How does a small helical protein grip a surface that is both greasy and charged? That was the problem posed by this site on a DUF4143 domain-containing protein from Prevotellaceae, where aromatic and aliphatic side chains lay beside an arginine and aspartates. A binder had to cover the former without leaving the latter buried and unpaired. All the structures and binding effects that follow were predicted by computer, and none was measured at the bench.

The target sequence: MGKPRQNTWYGLAFERICMLHIPQIKKRLGIEQIYTEYYSWRSKCSTPAAQIDLLIERADHLINLCEIKYSQSPYTITKEEELHIRTRMADFVEETGVRHGILPTLITTFGIRPNAHSAIAQVQLTMDDLFDDMG

The starting binder, 66 residues long: MSESDILRDEYEELIDFFDNELDELRDRYDFDGDFGDDDDPNAREYRELERFRDKLLRRYEARLAA

The binder met the site with two helices. Helix 1 lay along target Trp9 to His21, while helix 2 reached target Phe110 and the stretch from Met127 to Met134. Each variant carried one or more swaps in the binder and was compared with the parent, the best design up to that point.

## Variant 1: position 31

F31Q ranked level with the starting design, which remained the parent. This binder loop position made no lasting contact with the target as either phenylalanine or glutamine, so there was probably little to gain or lose.

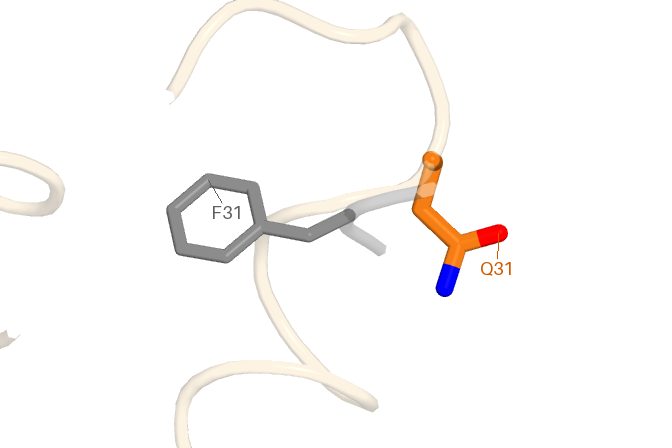
F31Q, with no target residue near enough to draw; close-ups show old side chains in gray, new ones in orange and target residues in blue. Here and below, any dashes link polar atoms that lie close in one sampled model; a bond that most other predictions lack is treated as absent in the text.

## Variant 2: positions 21, 48, 52 and 56

Together, E21A, E48K, F52W and L56F were computed to be favorable, and this variant became the parent. The pose shifted. In helix 2, Phe52 had touched target Phe14 and Met127; the larger Trp52 lay against target Thr109, Phe110, Met127 and Phe131 and hydrogen-bonded to Asp128. Leu56 had rested on target Ile17, whereas Phe56 reached Leu20, His21 and Phe131.

Binder Lys48 kept the contact with target Phe110, and Ala21 traded packing on target Tyr10 for a backbone hydrogen bond. Binder Arg51 lost its salt bridge to target Asp128. Broader aromatic coverage plausibly helped, but this variant could not apportion the credit.

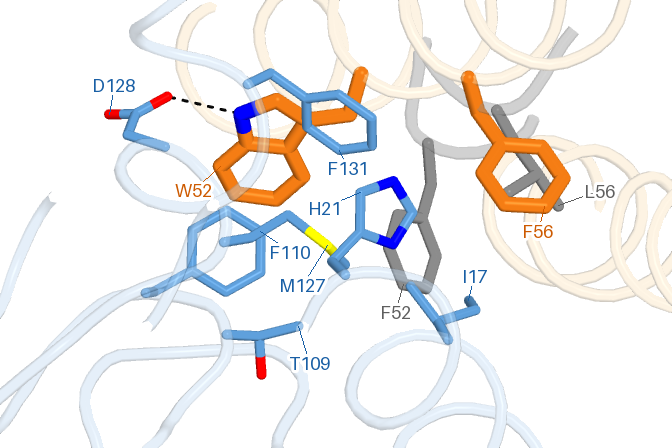
F52W and L56F with target Ile17, His21, Phe110, Met127, Asp128 and Phe131.

## Variant 3: positions 13, 18, 21 and 58

With E13Y, F18I, A21W and R58M, predicted binding was far weaker. Binder Tyr13 replaced a salt bridge to target Arg16 with packing and a hydrogen bond to Trp9. Binder Ile18 lost the phenylalanine's hold on target Ile17 and Met127, while Met58 stayed on target Met134. The bulky Trp21 reached target Tyr70, Gln72, Thr109 and Phe110, but new contacts did not rescue the set.

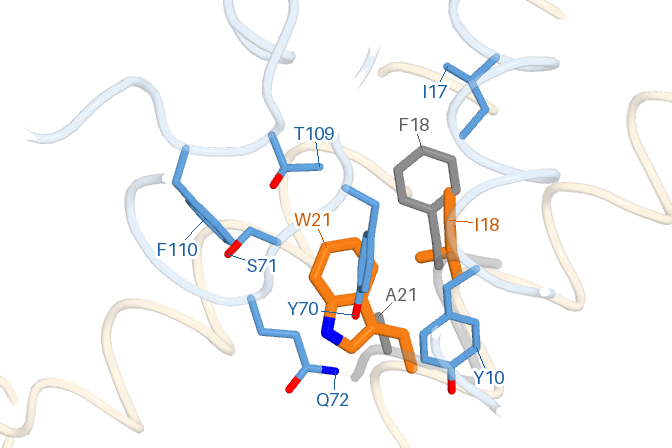
A21W and F18I with target Tyr10, Ile17, Tyr70, Gln72 and Phe110.

## Variant 4: position 11

Y11D ranked far worse than the parent. The tyrosine, in helix 1, had covered target Leu20, which the aspartate only grazed. The likely cost was replacing a broad ring with a short, charged group beside a hydrophobic side chain.

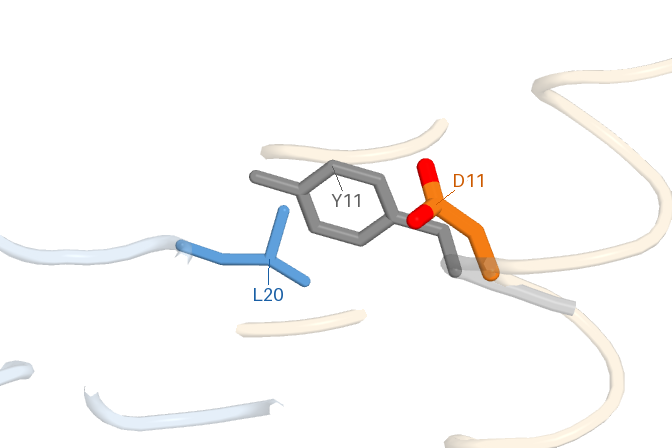
Y11D with target Leu20.

## Variant 5: positions 13, 18, 56 and 59

The variant with E13K, F18Y, F56W and R59K was expected to be a much weaker binder. It could not be placed reliably on the target, so its contacts were unknown. Among the interactions at stake were the salt bridges from binder Glu13 to target Arg16 and from binder Arg59 to target Asp133.

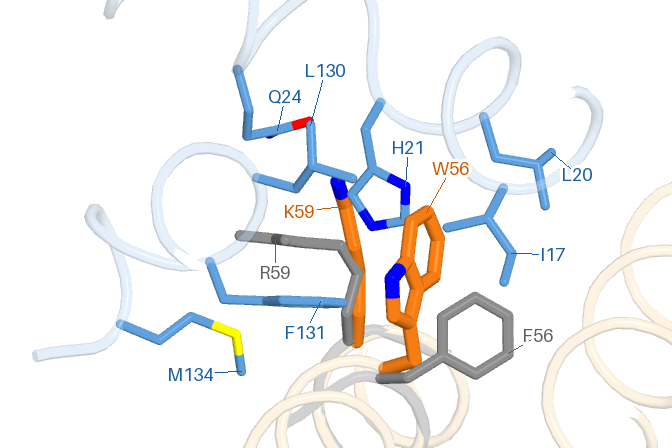
F56W and R59K, laid onto the parent's pose, with target Leu20, His21, Gln24 and Phe131.

## Variant 6: position 10

E10K was computed to be strongly unfavorable. In this parent, binder Glu10 formed a salt bridge with target Arg16, and the lysine found no stable partner. Reversing the charge presumably turned an attraction into a repulsion.

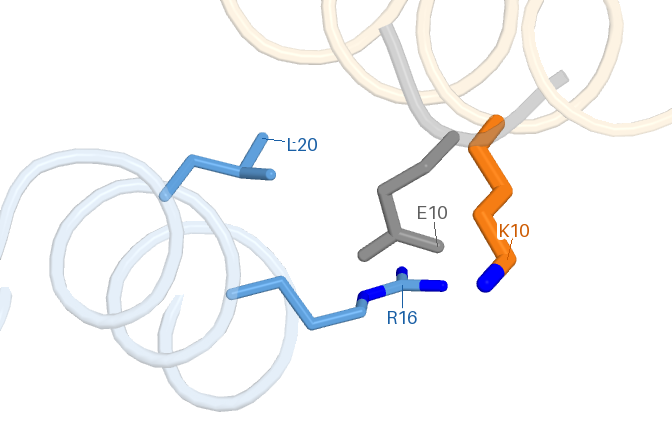
E10K with target Arg16 and Leu20.

## Variant 7: position 20

N20R left predicted binding essentially unchanged and was not kept. Like the asparagine, binder Arg20 packed against target Tyr10 and shared a backbone hydrogen bond with it. The longer chain also reached target Trp9, but binder Ala21 lost its bond to Tyr10, perhaps an even trade.

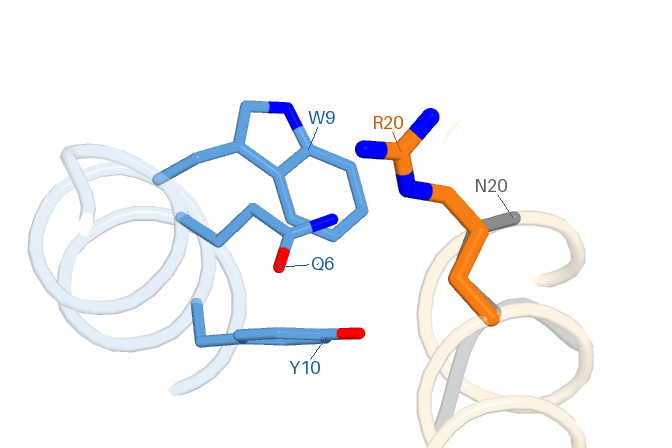
N20R with target Gln6, Trp9 and Tyr10.

## Variant 8: positions 11, 18, 55 and 63

Combining Y11V, F18R, K55R and R63K gave a variant that ranked far worse, with no trustworthy pose. In the parent, binder Lys55 lay on target Phe131 and Met134, and Arg63 was peripheral. Shrinking binder Tyr11 and putting a charge where Phe18 met target Ile17 and Met127 were both plausible liabilities.

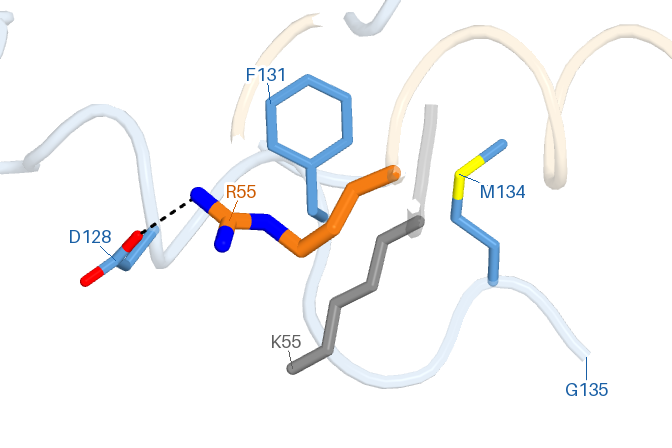
K55R with target Asp128, Phe131, Met134 and Gly135.

## Variant 9: position 45

E45D ranked about the same, so the parent stood. Both acids lay against target Phe110 from helix 2, and shortening the side chain brought no new partner.

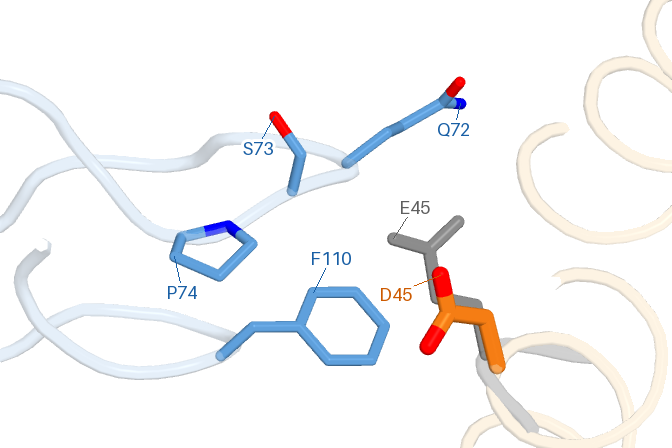
E45D with target Gln72, Ser73, Pro74 and Phe110.

## Variant 10: positions 13, 14, 17 and 45

Predicted binding was much weaker after E13Y, L14D, F17Y and E45V, and the binder's position became uncertain. Binder Phe17 had been nestled among target residues including Tyr10, Phe14, Ile17 and Met127, with Leu14 nearby on target Ala13, Arg16 and Ile17. Adding a hydroxyl and a carboxylate to this largely greasy region may have been costly, though neither was tested alone.

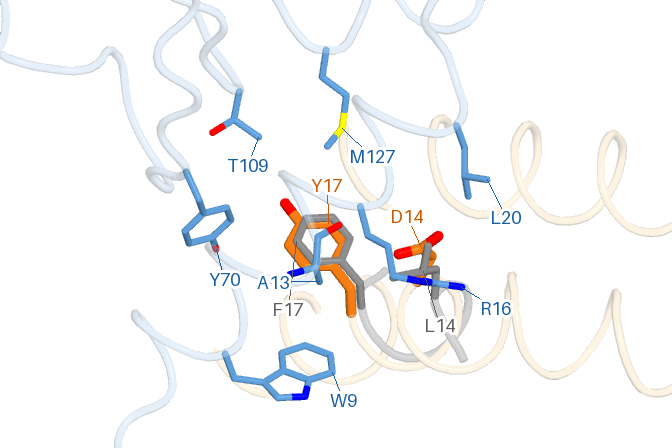
F17Y and L14D with target Trp9, Ala13, Arg16, Tyr70 and Met127.

## Variant 11: position 45

E45R was computed to be favorable and was carried forward. The glutamate had only packed against target Phe110. The arginine kept that contact, reached target Ser73 and hydrogen-bonded to the backbone of Gln72. Its length and its ability to donate hydrogen bonds, which neither acid offered, probably suited this loop. Elsewhere, binder Lys48 gained a salt bridge to target Asp128, while binder Glu24 lost a hydrogen bond to target Tyr10.

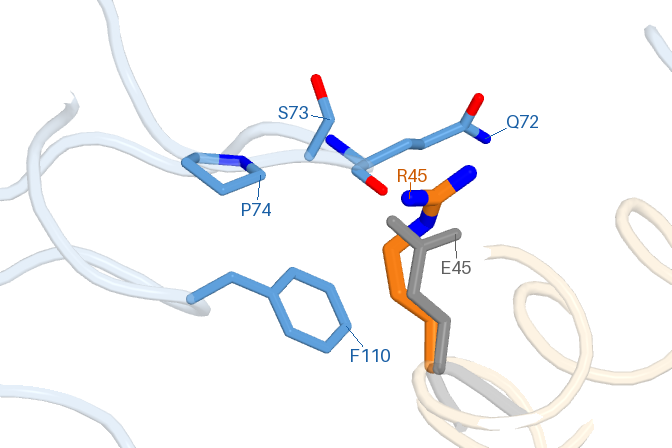
E45R with target Gln72, Ser73, Pro74 and Phe110.

## Variant 12: positions 13, 27, 45 and 49

E13R, D27E, R45K and L49E together ranked far worse than the new parent, and no dependable pose emerged. Binder Asp27 had been away from the interface, but the other swaps reversed the charge facing target Arg16 and altered side chains resting on target Phe110. Any of these might have contributed.

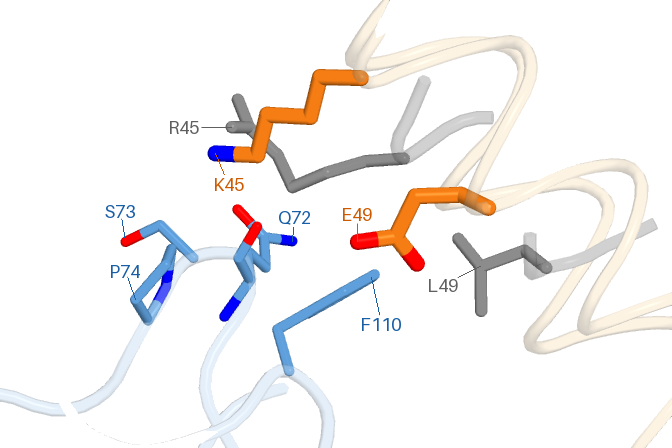
R45K and L49E, laid onto the parent's pose, with target Gln72, Ser73 and Phe110.

## Variant 13: positions 16, 21, 24 and 59

A much weaker binder was expected from D16A, A21G, E24Q and R59K. Binder Arg59 had tied together target His21, Gln24, Leu130, Asp133 and Met134. Lysine kept only His21 from that network and added a bond to the backbone of target Leu20.

In helix 1, Ala16 largely let go of target Trp9, Gly21 remained marginal, and Gln24 engaged target Tyr10 as well as Gln72. The loss of the arginine's network was a plausible but unproven cause.

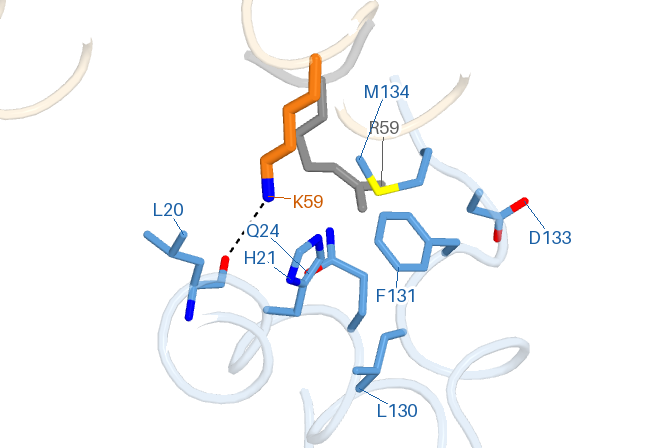
R59K with target Leu20, His21, Gln24, Leu130, Asp133 and Met134.

## Variant 14: position 14

L14G made predicted binding stronger, and the variant became the parent. Binder Leu14 had pressed against target Ala13, Arg16 and Ile17, whereas glycine just brushed Ile17. Binder Glu13 now touched target Trp9, and Glu24 regained its hydrogen bond to target Tyr10, although other packing was lost.

Glycine usually destabilizes a helix, and the contacts did not readily explain the gain. Perhaps removing the side chain let helix 1 settle more comfortably.

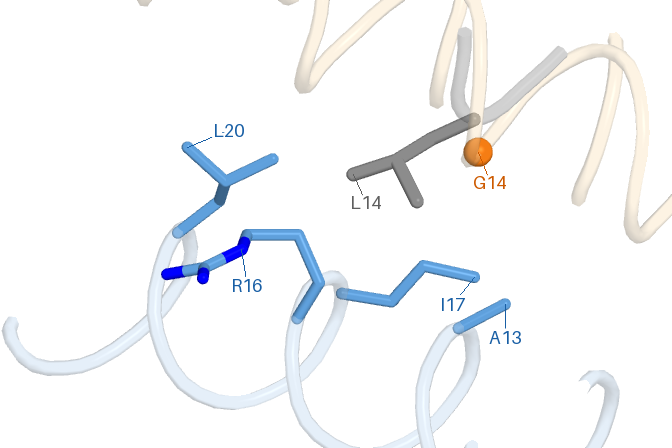
L14G with target Ala13, Arg16, Ile17 and Leu20.

## Variant 15: position 18

F18Y was computed to be neutral and was not adopted. Either binder ring lay against target Ile17 and Met127, so the added hydroxyl seemed to be tolerated without contributing.

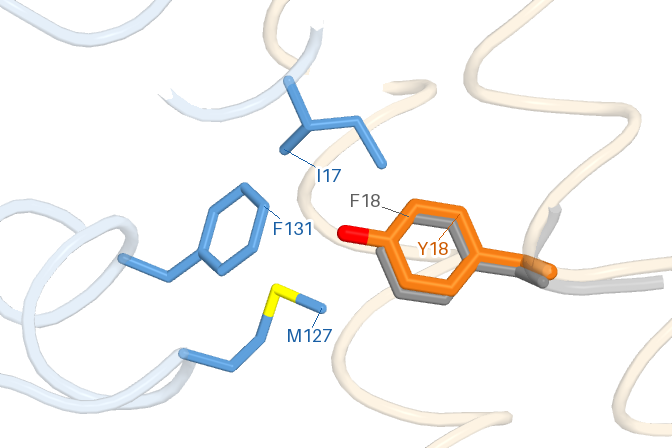
F18Y with target Ile17, Met127 and Phe131.

## Variant 16: position 13

On its own, E13Y ranked alongside the parent, which was retained. Binder Glu13 now rested on target Trp9 and Ala13, without its earlier salt bridge to Arg16. Tyrosine kept that packing, touched target Arg16 and hydrogen-bonded to Trp9, for no net benefit. Because the parent had changed, this did not clear the swap in the earlier combinations.

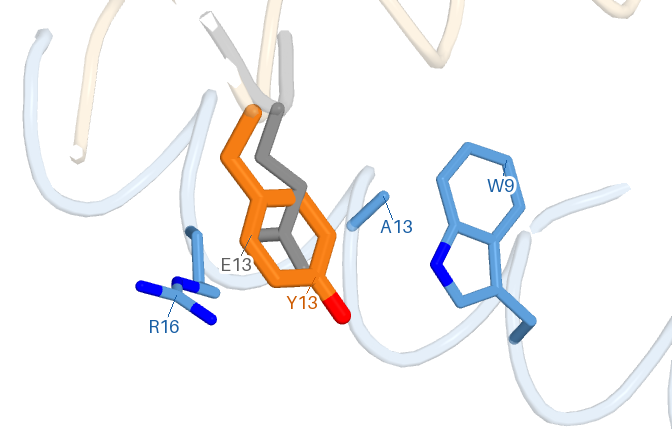
E13Y with target Trp9, Ala13 and Arg16.

## Variant 17: position 10

E10K, tried again, made no appreciable difference to predicted binding and was left behind. In this parent, binder Glu10 merely packed against target Arg16 and Leu20, and lysine kept the Leu20 contact. A swap that had been so costly earlier was now tolerated, probably because there was no salt bridge to break.

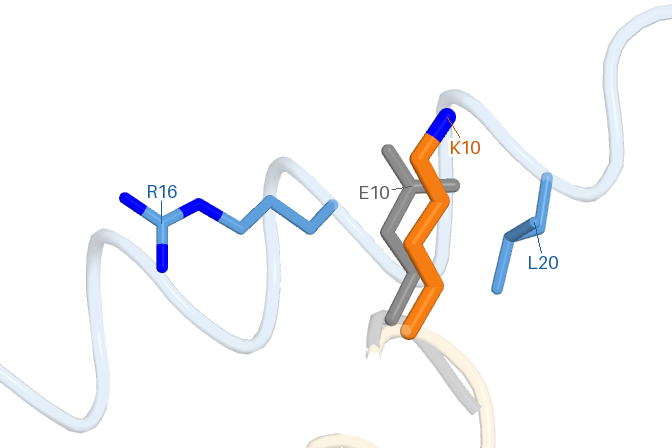
E10K with target Arg16 and Leu20.

## Variant 18: position 52

The reversion W52F ranked worse. Binder Phe52 still lay against target Met127, Asp128 and Phe131, but it lost Phe110 and the hydrogen bond to Asp128. Tryptophan's wider ring and its NH donor seemed to suit this mixed patch, supporting a role for F52W in the earlier gain.

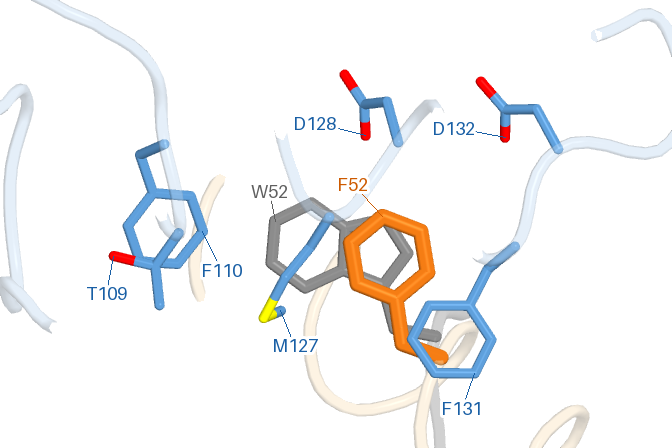
W52F with target Phe110, Met127, Asp128 and Phe131.

## Variant 19: positions 11, 24, 51 and 59

Y11F, E24A, R51S and R59K were jointly computed to be unfavorable. Binder Phe11 still covered target Leu20, and position 51 had no persistent contact before or after. However, binder Ala24 lost the hydrogen bonds to target Tyr10 and Gln72, and Lys59 retained only packing on target His21. These polar losses were the likelier causes, though they could not be separated.

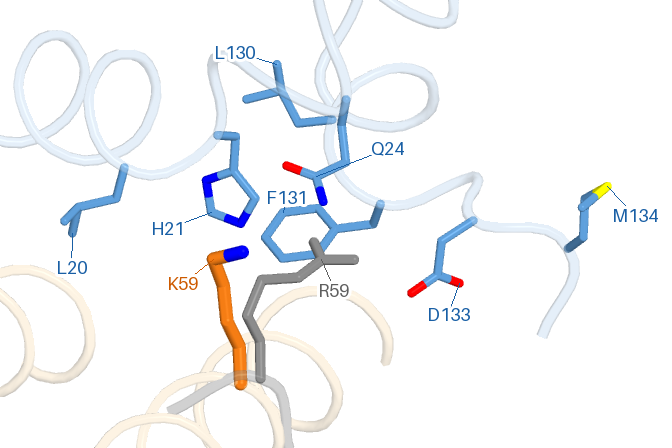
R59K with target His21, Gln24, Leu130, Asp133 and Met134.

## What this target asked of a binder

The best design overall was variant 14, carrying L14G, E21A, E45R, E48K, F52W and L56F. It ranked far better than the start, and its interface was predicted with confidence.

Its sequence: MSESDILRDEYEEGIDFFDNALDELRDRYDFDGDFGDDDDPNARRYRKLERWRDKFLRRYEARLAA

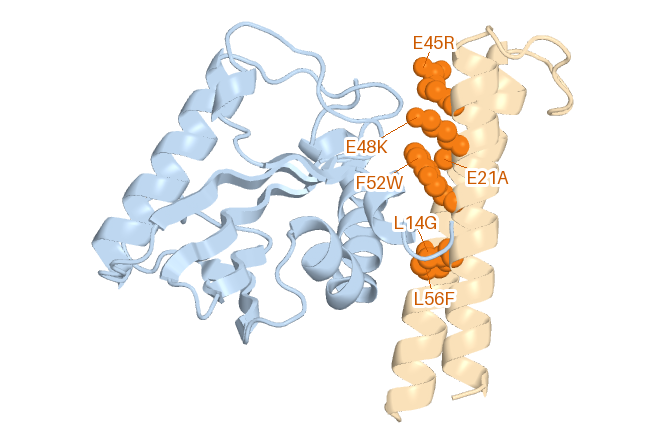
The final complex, with the target in pale blue, the binder in pale orange and side chains that differ from the start as orange spheres.

The predictions favored aromatic rings over the target's hydrophobic surface. Binder Tyr11 covered target Leu20, Phe17 and Phe18 met Ile17 and Met127, and Phe56 reached His21 and Phe131. Position 52 preferred tryptophan, which combined packing with a hydrogen bond to target Asp128. At position 14, glycine was favored over leucine.

Around that core, the predictions favored long polar side chains: binder Arg45 at the backbone of target Gln72, Lys48 near Asp128, Glu24 between Tyr10 and Gln72, and Arg59 between His21 and Asp133. Of these, only Arg45 was tested alone. Every variant with lysine at 59 ranked worse, but each had other swaps too.

The predictions argued against a short acid at binder position 11, a smaller ring at 52, and a positive charge at 10 while that position was paired with target Arg16. Additional contacts were no guarantee of stronger predicted binding, and the cost of a swap could depend on the parent that received it.